Client: A lysine on a helix, with a glutamate next door, marks this site on the small ribosomal subunit protein bS6 from Thermaceae. My binder is a nanobody.

Target: MPQYDLNVILSPNLDPAQIALEKDQIQAALERYKASVKHLDEWGSRRLAYPIEKDREGYFLMYTVEMEKEAANPLEKELLLRDNVRRVMIVRERQEAKVSKRSQAQRV

Starting nanobody: QVQLQESGGGLVQAGGSLRLSCKASGIILSLLHTTWYRQAPGKERELVALITPDGFTDTVDSVKGRFTISRDNVQNTVYLEMNNLKPEDTAVYYCNAYNMSTGEDYWGQGTQVTVSS

Predicted complex (target, then binder):
């Protein structure tokens, strides 16, 4: 099953409990589309390259998931329906072999 | 030949209600992910609501509690019931159907909804 980078940018104005709720909702959506999380790199608050909704920052969640390619479309749609989700980007990884030092987080 | 046809749009006063329909031919909507989008003049197209083959539904926060998406499998039709309409709901509403088994994507032509104050 192919691997994808699933990059989610949340509102910068969330407290830890709200962030946990959004992560639970993302997990529920992933399970609906039979996507499994291989890794989550929680980057936290970062400056945006351009403003989103007048915000100059976002809260970054960088998932690596396994799923069918056709799941990406409905997964993205479901995540974007949430007000606190500002951006979703899904990019296929070229390699499936495990590499602990690979720079997967370099994707933008 | 696959077609999606939206209907049920029109002019309505604020606080009013409309029900949009997306009737399909050549495909079976109960096997597809169906999404309503809308696009106001000069704005980007935005997601409004979705319904999955197994009946999961969701709506964008700005319309939650006012809009309901549903499907009639006998009629092969997806509905968007819109209540308590506001001028900001004014847009062309589009139906999209996505086949998760094939990756095929289908669009209707749209129906205009105009909400006057």
């Amino acid at each position: 099953m192919p691997q994808y980078d699933l990059n989610v940018i949340l509102s910068p104005n969330l407290d830890p409990a709200q962030i946990a709720l959004e992560k639970d909702q993302i997990q529920a959506a992933l399970e609906r589309y039979k996507a499994s999380v291989k890794h989550l790199d929680e980057w936290g608050s970062r400056r945006l390259a351009y403003p989103i909704e007048k915000d100059r920052e976002g809260y970054f969640l960088m998932y690596t998931v396994e799923m069918e390619k056709e799941a990406a479309n409905p997964l993205e749609k479901e995540l974007l329906l949430r007000d606190n989700v500002r951006r979703v980007m899904i990019v296929r990884e070229r390699q499936e072999a495990k590499v602990s030092k690979r720079s997967q987080a370099q994707r933008v | 030949q696959v077609q999606l046809q939206e209907s049920g749009g029109g002019l309505v006063q604020a606080g009013g209600s409309l029900r949009l329909s997306c009737k399909a031919s050549g495909i079976i909507l109960s096997l597809l992910h169906t999404t309503w989008y809308r696009q106001a003049p000069g704005k980007e197209r935005e997601l409004v609501a979705l319904i999955t083959p197994d009946g999961f539904t969701d709506t964008v926060d700005s319309v939650k509690g006012r809009f309901t998406i549903s499907r009639d499998n006998v009629q092969n039709t997806v509905y968007l019931e819109m209540n308590n309409l506001k001028p900001e709901d004014t847009a062309v509403y589009y139906c999209n159907a996505y086949n998760m088994s094939t990756g095929e994507d289908y669009w209707g032509q749209g129906t205009q909804v105009t909400v006057s104050s």

Consultant: That is target K77, beside E78. Target R32, Y33, E70, A71, N73, P74 and L81 also lie in helices, and R82 and D83 in a loop. Numbering is sequential, not an antibody scheme. Structures and outcomes here all come from computation, with nothing measured. Each mutant is compared with the parent, the best design so far.

Client: Binder T52 in CDR2 grazes target Y33, and D105 in CDR3 has no steady contact. How would T52A/D105E change engagement?

Consultant: Predicted engagement is about unchanged, so the parent stays. E105 forms a salt bridge with target K77 and a hydrogen bond to N73. But A52 has no steady contact, and binder L50 leaves target E78 and L81, so gains and losses may cancel.

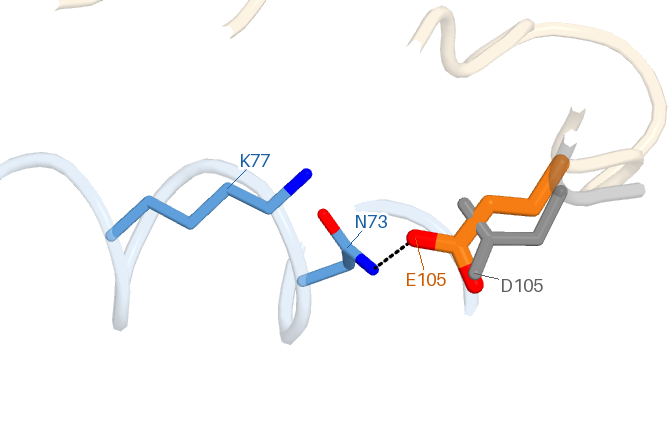
D105E beside target N73 and K77, with the old side chain gray, the new one orange and target residues blue. In every panel, a dashed line is a polar contact in that particular model; the description keeps to bonds found in a majority of the models.

Client: Binder T59 brushes target L81. Y98, in CDR3, lies against target E70, N73 and P74 and hydrogen-bonds to the E70 backbone. Gain, loss or no change from T59S/Y98F?

Consultant: A predicted loss. S59 still brushes target L81, while F98 keeps N73 and P74 but loses E70. The missing hydroxyl is the likely cause, though the two substitutions aren't separated.

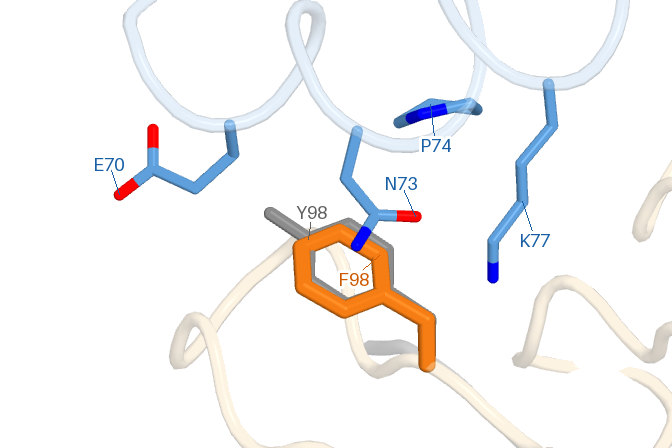
Y98F with target E70, N73, P74 and K77.

Client: Take that same Y98, plus binder S101, which has no steady contact. Does Y98D/S101Y favour or disfavour binding?

Consultant: It strongly disfavours predicted binding, and no reliable pose emerges. Aspartate removes the ring and would bring negative charge near target E70, a plausible problem, but Y101 may contribute too.

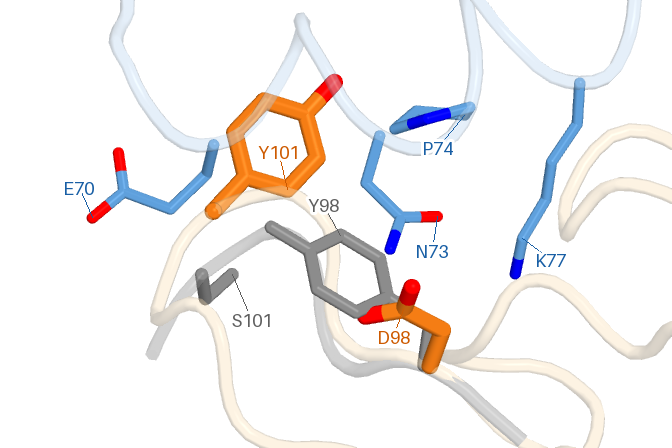
Y98D/S101Y laid onto the parent's pose, with target E70, N73, P74 and K77.

Client: Tell me plainly whether T52A alone, trimming that light touch on target Y33, helps or harms.

Consultant: Neither, really, in the prediction, and it isn't kept. The touch disappears, and binder L50 again leaves target E78 and L81. Those contacts appear to count for little in this parent.

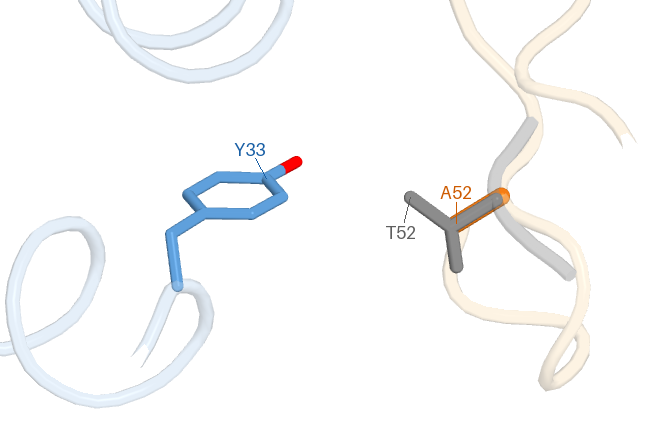
T52A beside target Y33.

Client: Binder F56 in CDR2 rests on target R32 and E78, while S101 has no regular partner. Does F56Y/S101K hold on more tightly?

Consultant: Seemingly yes, as modelled, and it becomes the parent. Y56 keeps both contacts, and K101 just reaches target E70. A hydroxyl could suit those charged neighbours, and lysine could complement the glutamate, but neither can take the credit alone.

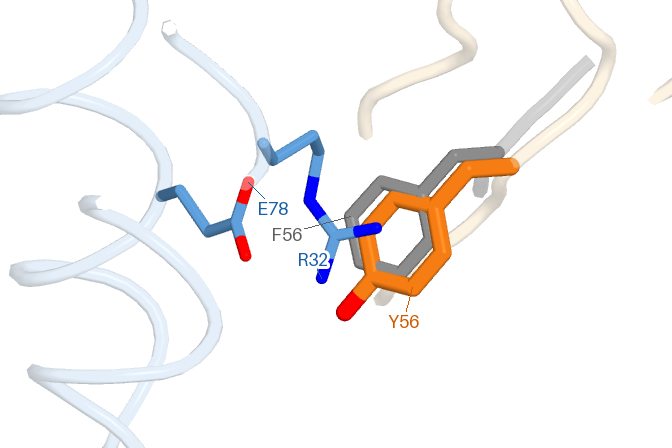
F56Y with target R32 and E78.

Client: Binder H33 in CDR1 sits against target Y33 and P74. Categorise H33V: affinity-enhancing, affinity-reducing or affinity-neutral.

Consultant: Affinity-enhancing in the prediction, by a large margin, so it joins the parent. V33 touches only target P74. Binder T52 now settles on target Y33 and binder M100 gains P74, although binder L50 loses target K77, E78 and L81. A small nonpolar side chain probably suits the proline and lets its neighbours close in.

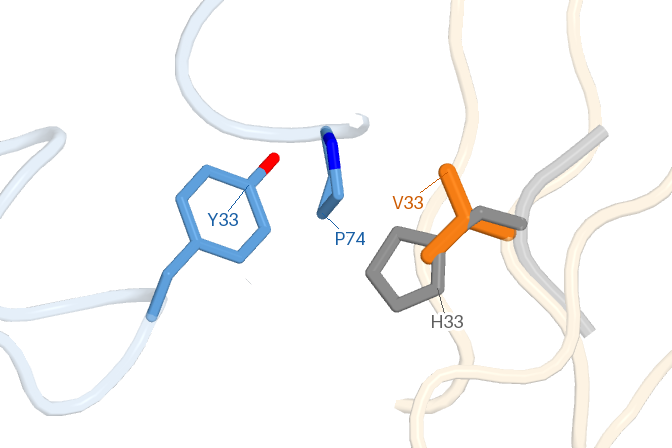
H33V with target Y33 and P74.

Client: In this parent, binder Y56 lies on target R32 and E78 and hydrogen-bonds to E78. Y98 still meets target E70, N73 and P74. How would Y56Q/Y98S change engagement?

Consultant: It greatly weakens predicted engagement, leaving no dependable pose. Two aromatic rings go at once, so lost packing is a reasonable guess, but I can't divide the blame.

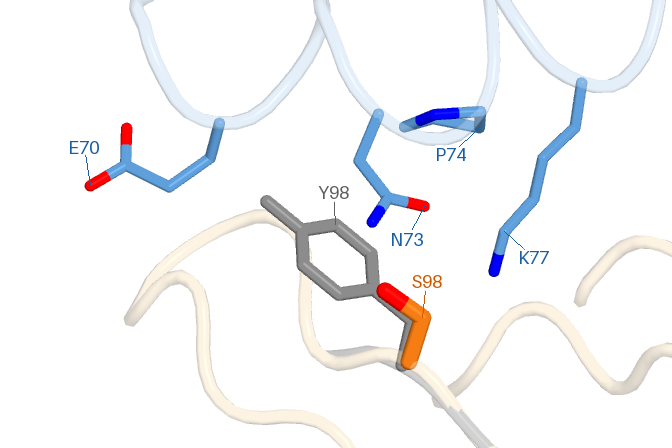
Y98S in the mutant laid onto the parent's pose, with target E70, N73, P74 and K77.

Client: Y56F removes the hydroxyl from the ring that hydrogen-bonds to target E78. Gain, loss or no change?

Consultant: No real change is predicted, and Y56 stays. F56 still covers target R32 and E78. The hydrogen bond goes, as does a close approach between like charges, binder D58 and target E78. The hydroxyl seems dispensable, which hints that K101 mattered earlier, though that was a different parent.

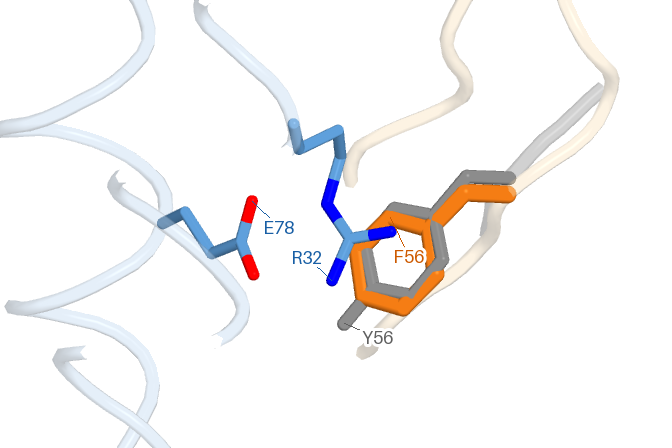
Y56F with target R32 and E78.

Client: And Y56R, replacing the ring that lies on target R32 and E78? Does it favour or disfavour binding?

Consultant: It heavily disfavours computed binding. R56 makes a salt bridge with target E78 and a hydrogen bond to Y33, and binder T35 and L50 pick up target K77. However, R56 presses its positive charge against target R32, while binder T52 loses target Y33 and binder M100 loses target A71. Repulsion and the missing ring probably outweigh the new bonds.

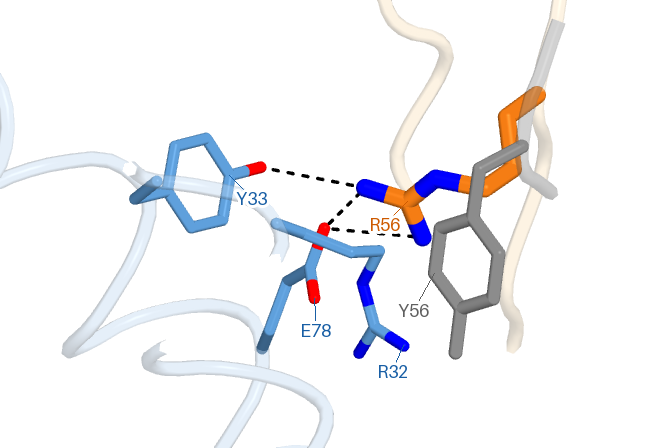
Y56R with target R32, Y33 and E78.

Client: Binder T52 now packs against target Y33, and D105 still has no steady partner. Does T52A/D105E help or harm this parent?

Consultant: It helps, by prediction, and both substitutions are carried forward. The longer E105 forms a salt bridge with target K77, while A52 only skims R32 and Y33. Binder L50 regains target K77 and E78, and binder L47 gains target L81. Binder V60 leaves that leucine, Y56 loses its hydrogen bond, and D58 moves away from target E78. The salt bridge is a tempting explanation, but it also formed when this pair made no difference, so the surrounding residues appear to matter.

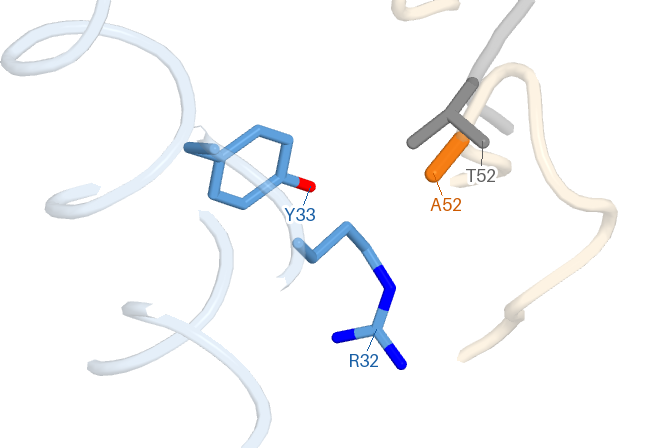
T52A with target R32 and Y33.

Client: Binder A52 skims target R32 and Y33, and T59 hardly reaches target L81. Does A52L/T59E hold on more tightly?

Consultant: Seemingly not; its modelled grip loosens. L52 makes fuller contact with target R32 and Y33, and E59 remains marginal. Binder Y56 gains a hydrogen bond to target R32, but binder D54 loses its packing and salt bridge there, and contacts around target L81 reshuffle. Leucine may crowd out that charge pair, though E59 isn't cleared.

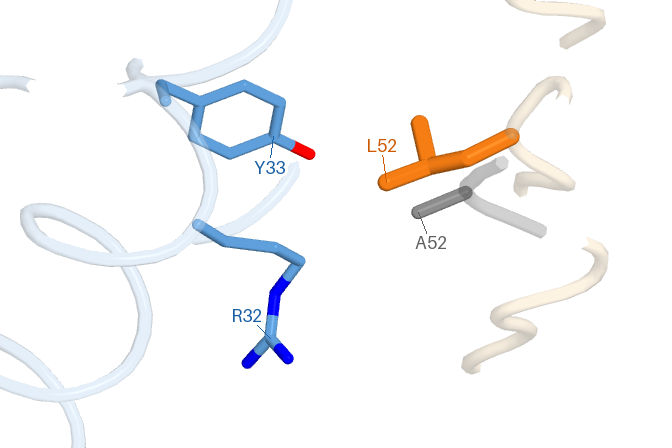
A52L with target R32 and Y33.

Client: Binder D58 rests on target L81, and M100 spans target Y33, A71 and P74. How would you categorise D58F/M100V?

Consultant: Sharply affinity-reducing, as predicted. The nanobody adopts a different pose, with F58 on target Y33, E70 and P74, and V100 on target E31. Valine may be too short to replace methionine, or the new ring may prefer another patch.

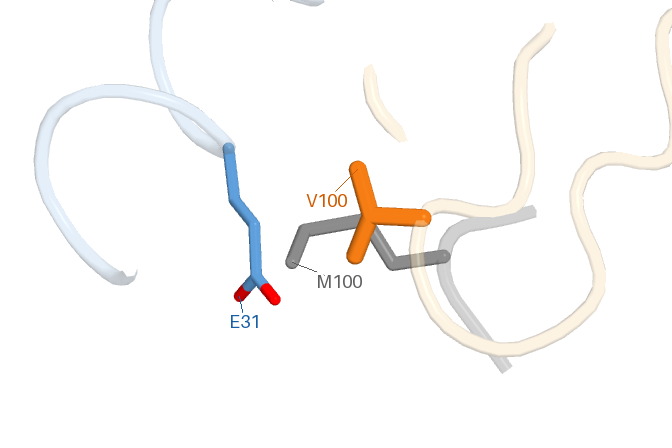
M100V with target E31, the old binder laid onto the new pose.

Client: Binder L50 lies against target K77 and E78, and N96 hydrogen-bonds to that lysine. How would L50Y/N96F change engagement?

Consultant: Predicted engagement is far weaker, with no trustworthy pose. Phenylalanine cannot replace asparagine's hydrogen bond, and two bulky rings may overfill the space around target K77.

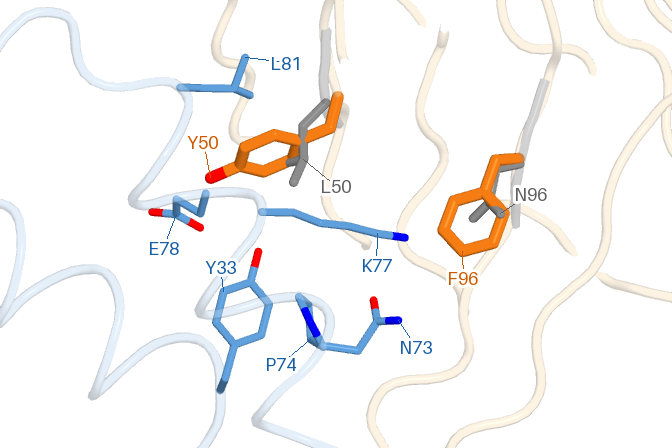
L50Y/N96F laid onto the parent's pose, with target Y33, N73, P74, K77, E78 and L81.

Client: Binder Y56 covers target R32 and E78, and E105 pairs with target K77. Gain, loss or no change from Y56S/E105R?

Consultant: A large predicted loss, and the pose shifts. S56 has no steady contact. R105 lands elsewhere, forming a salt bridge with target D5, touching M62, and hydrogen-bonding to N7 and the Y63 backbone. Losing the ring and turning a positive charge toward target K77 could each undermine the original fit.

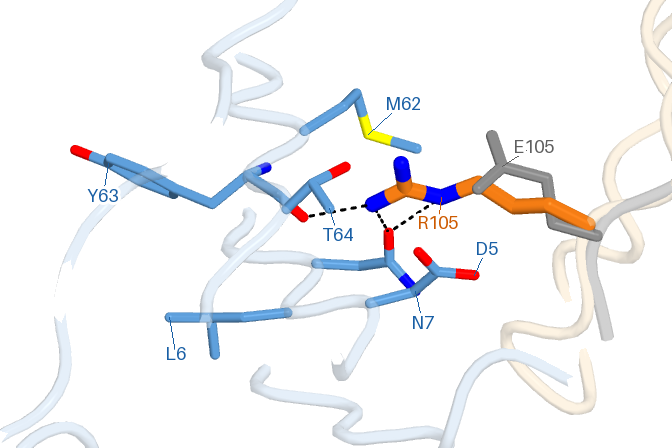
E105R with target D5, N7, M62 and Y63, the old binder laid onto the new pose.

Client: Does Y56I, on its own at that contact with target R32 and E78, favour or disfavour binding?

Consultant: It strongly disfavours predicted binding, and no convincing pose is found. Since phenylalanine is tolerated and arginine and isoleucine are not, the position seems to need a flat aromatic face; hydrophobicity alone looks insufficient.

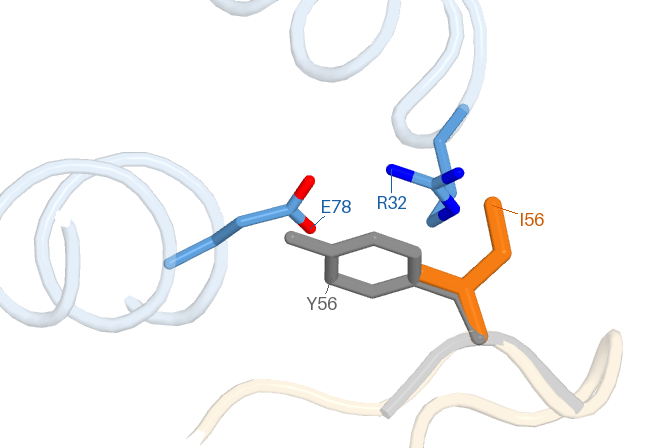
Y56I laid onto the parent's pose, with target R32 and E78.

Client: Binder D58 touches target L81, and Y98 holds target E70, N73 and P74. Does D58Y/Y98D help or harm?

Consultant: It harms predicted binding badly, with no settled pose. Every mutant replacing Y98 fares worse, as do both with a ring at binder position 58. Each carries a second substitution, so those patterns are only suggestive.

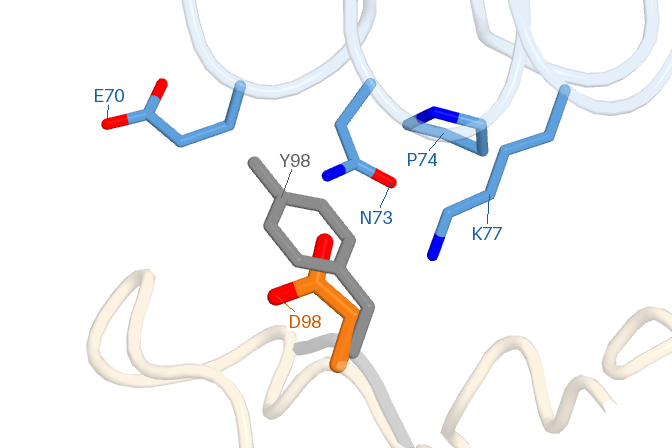
Y98D in the mutant laid onto the parent's pose, with target E70, N73, P74 and K77.

Client: Which design comes out best overall?

Consultant: H33V/T52A/F56Y/S101K/D105E, which has a confidently modelled interface and is predicted to bind far better than the start.

Final nanobody: QVQLQESGGGLVQAGGSLRLSCKASGIILSLLVTTWYRQAPGKERELVALIAPDGYTDTVDSVKGRFTISRDNVQNTVYLEMNNLKPEDTAVYYCNAYNMKTGEEYWGQGTQVTVSS

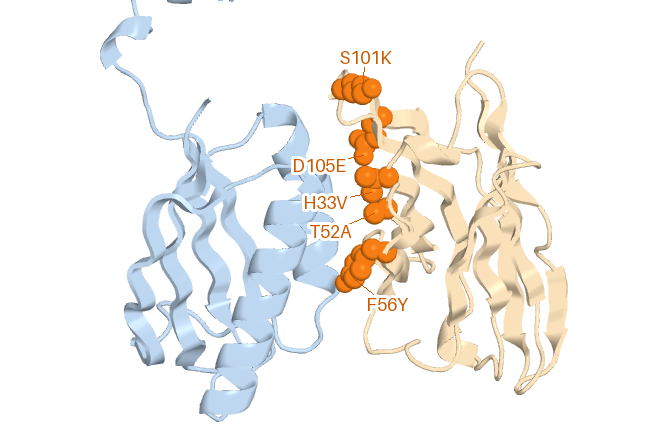
The final complex, target pale blue and binder pale orange, with side chains that differ from the start as orange spheres.

Client: So what does this target want from a binder?

Consultant: The predictions most clearly favour a small nonpolar valine at binder position 33, against target P74, and an aromatic ring at binder position 56, across target R32 and E78. They also support binder Y98, with its ring on target N73 and P74 and its hydroxyl available to the E70 backbone, and the long, flexible binder M100 over target Y33, A71 and P74.

Around target K77, the favoured design has binder N96 for a hydrogen bond, E105 for a salt bridge, and L47 and L50 for packing. Binder D54 pairs with target R32, and binder K64 with target D83. Binder A52 and K101 are retained, though each arrives with a partner substitution.

The predictions argue against arginine or isoleucine at binder position 56. Less certainly, they discourage replacing Y98, shortening M100, positive charge at binder position 105, and extra bulk at binder positions 50, 52, 58 and 96.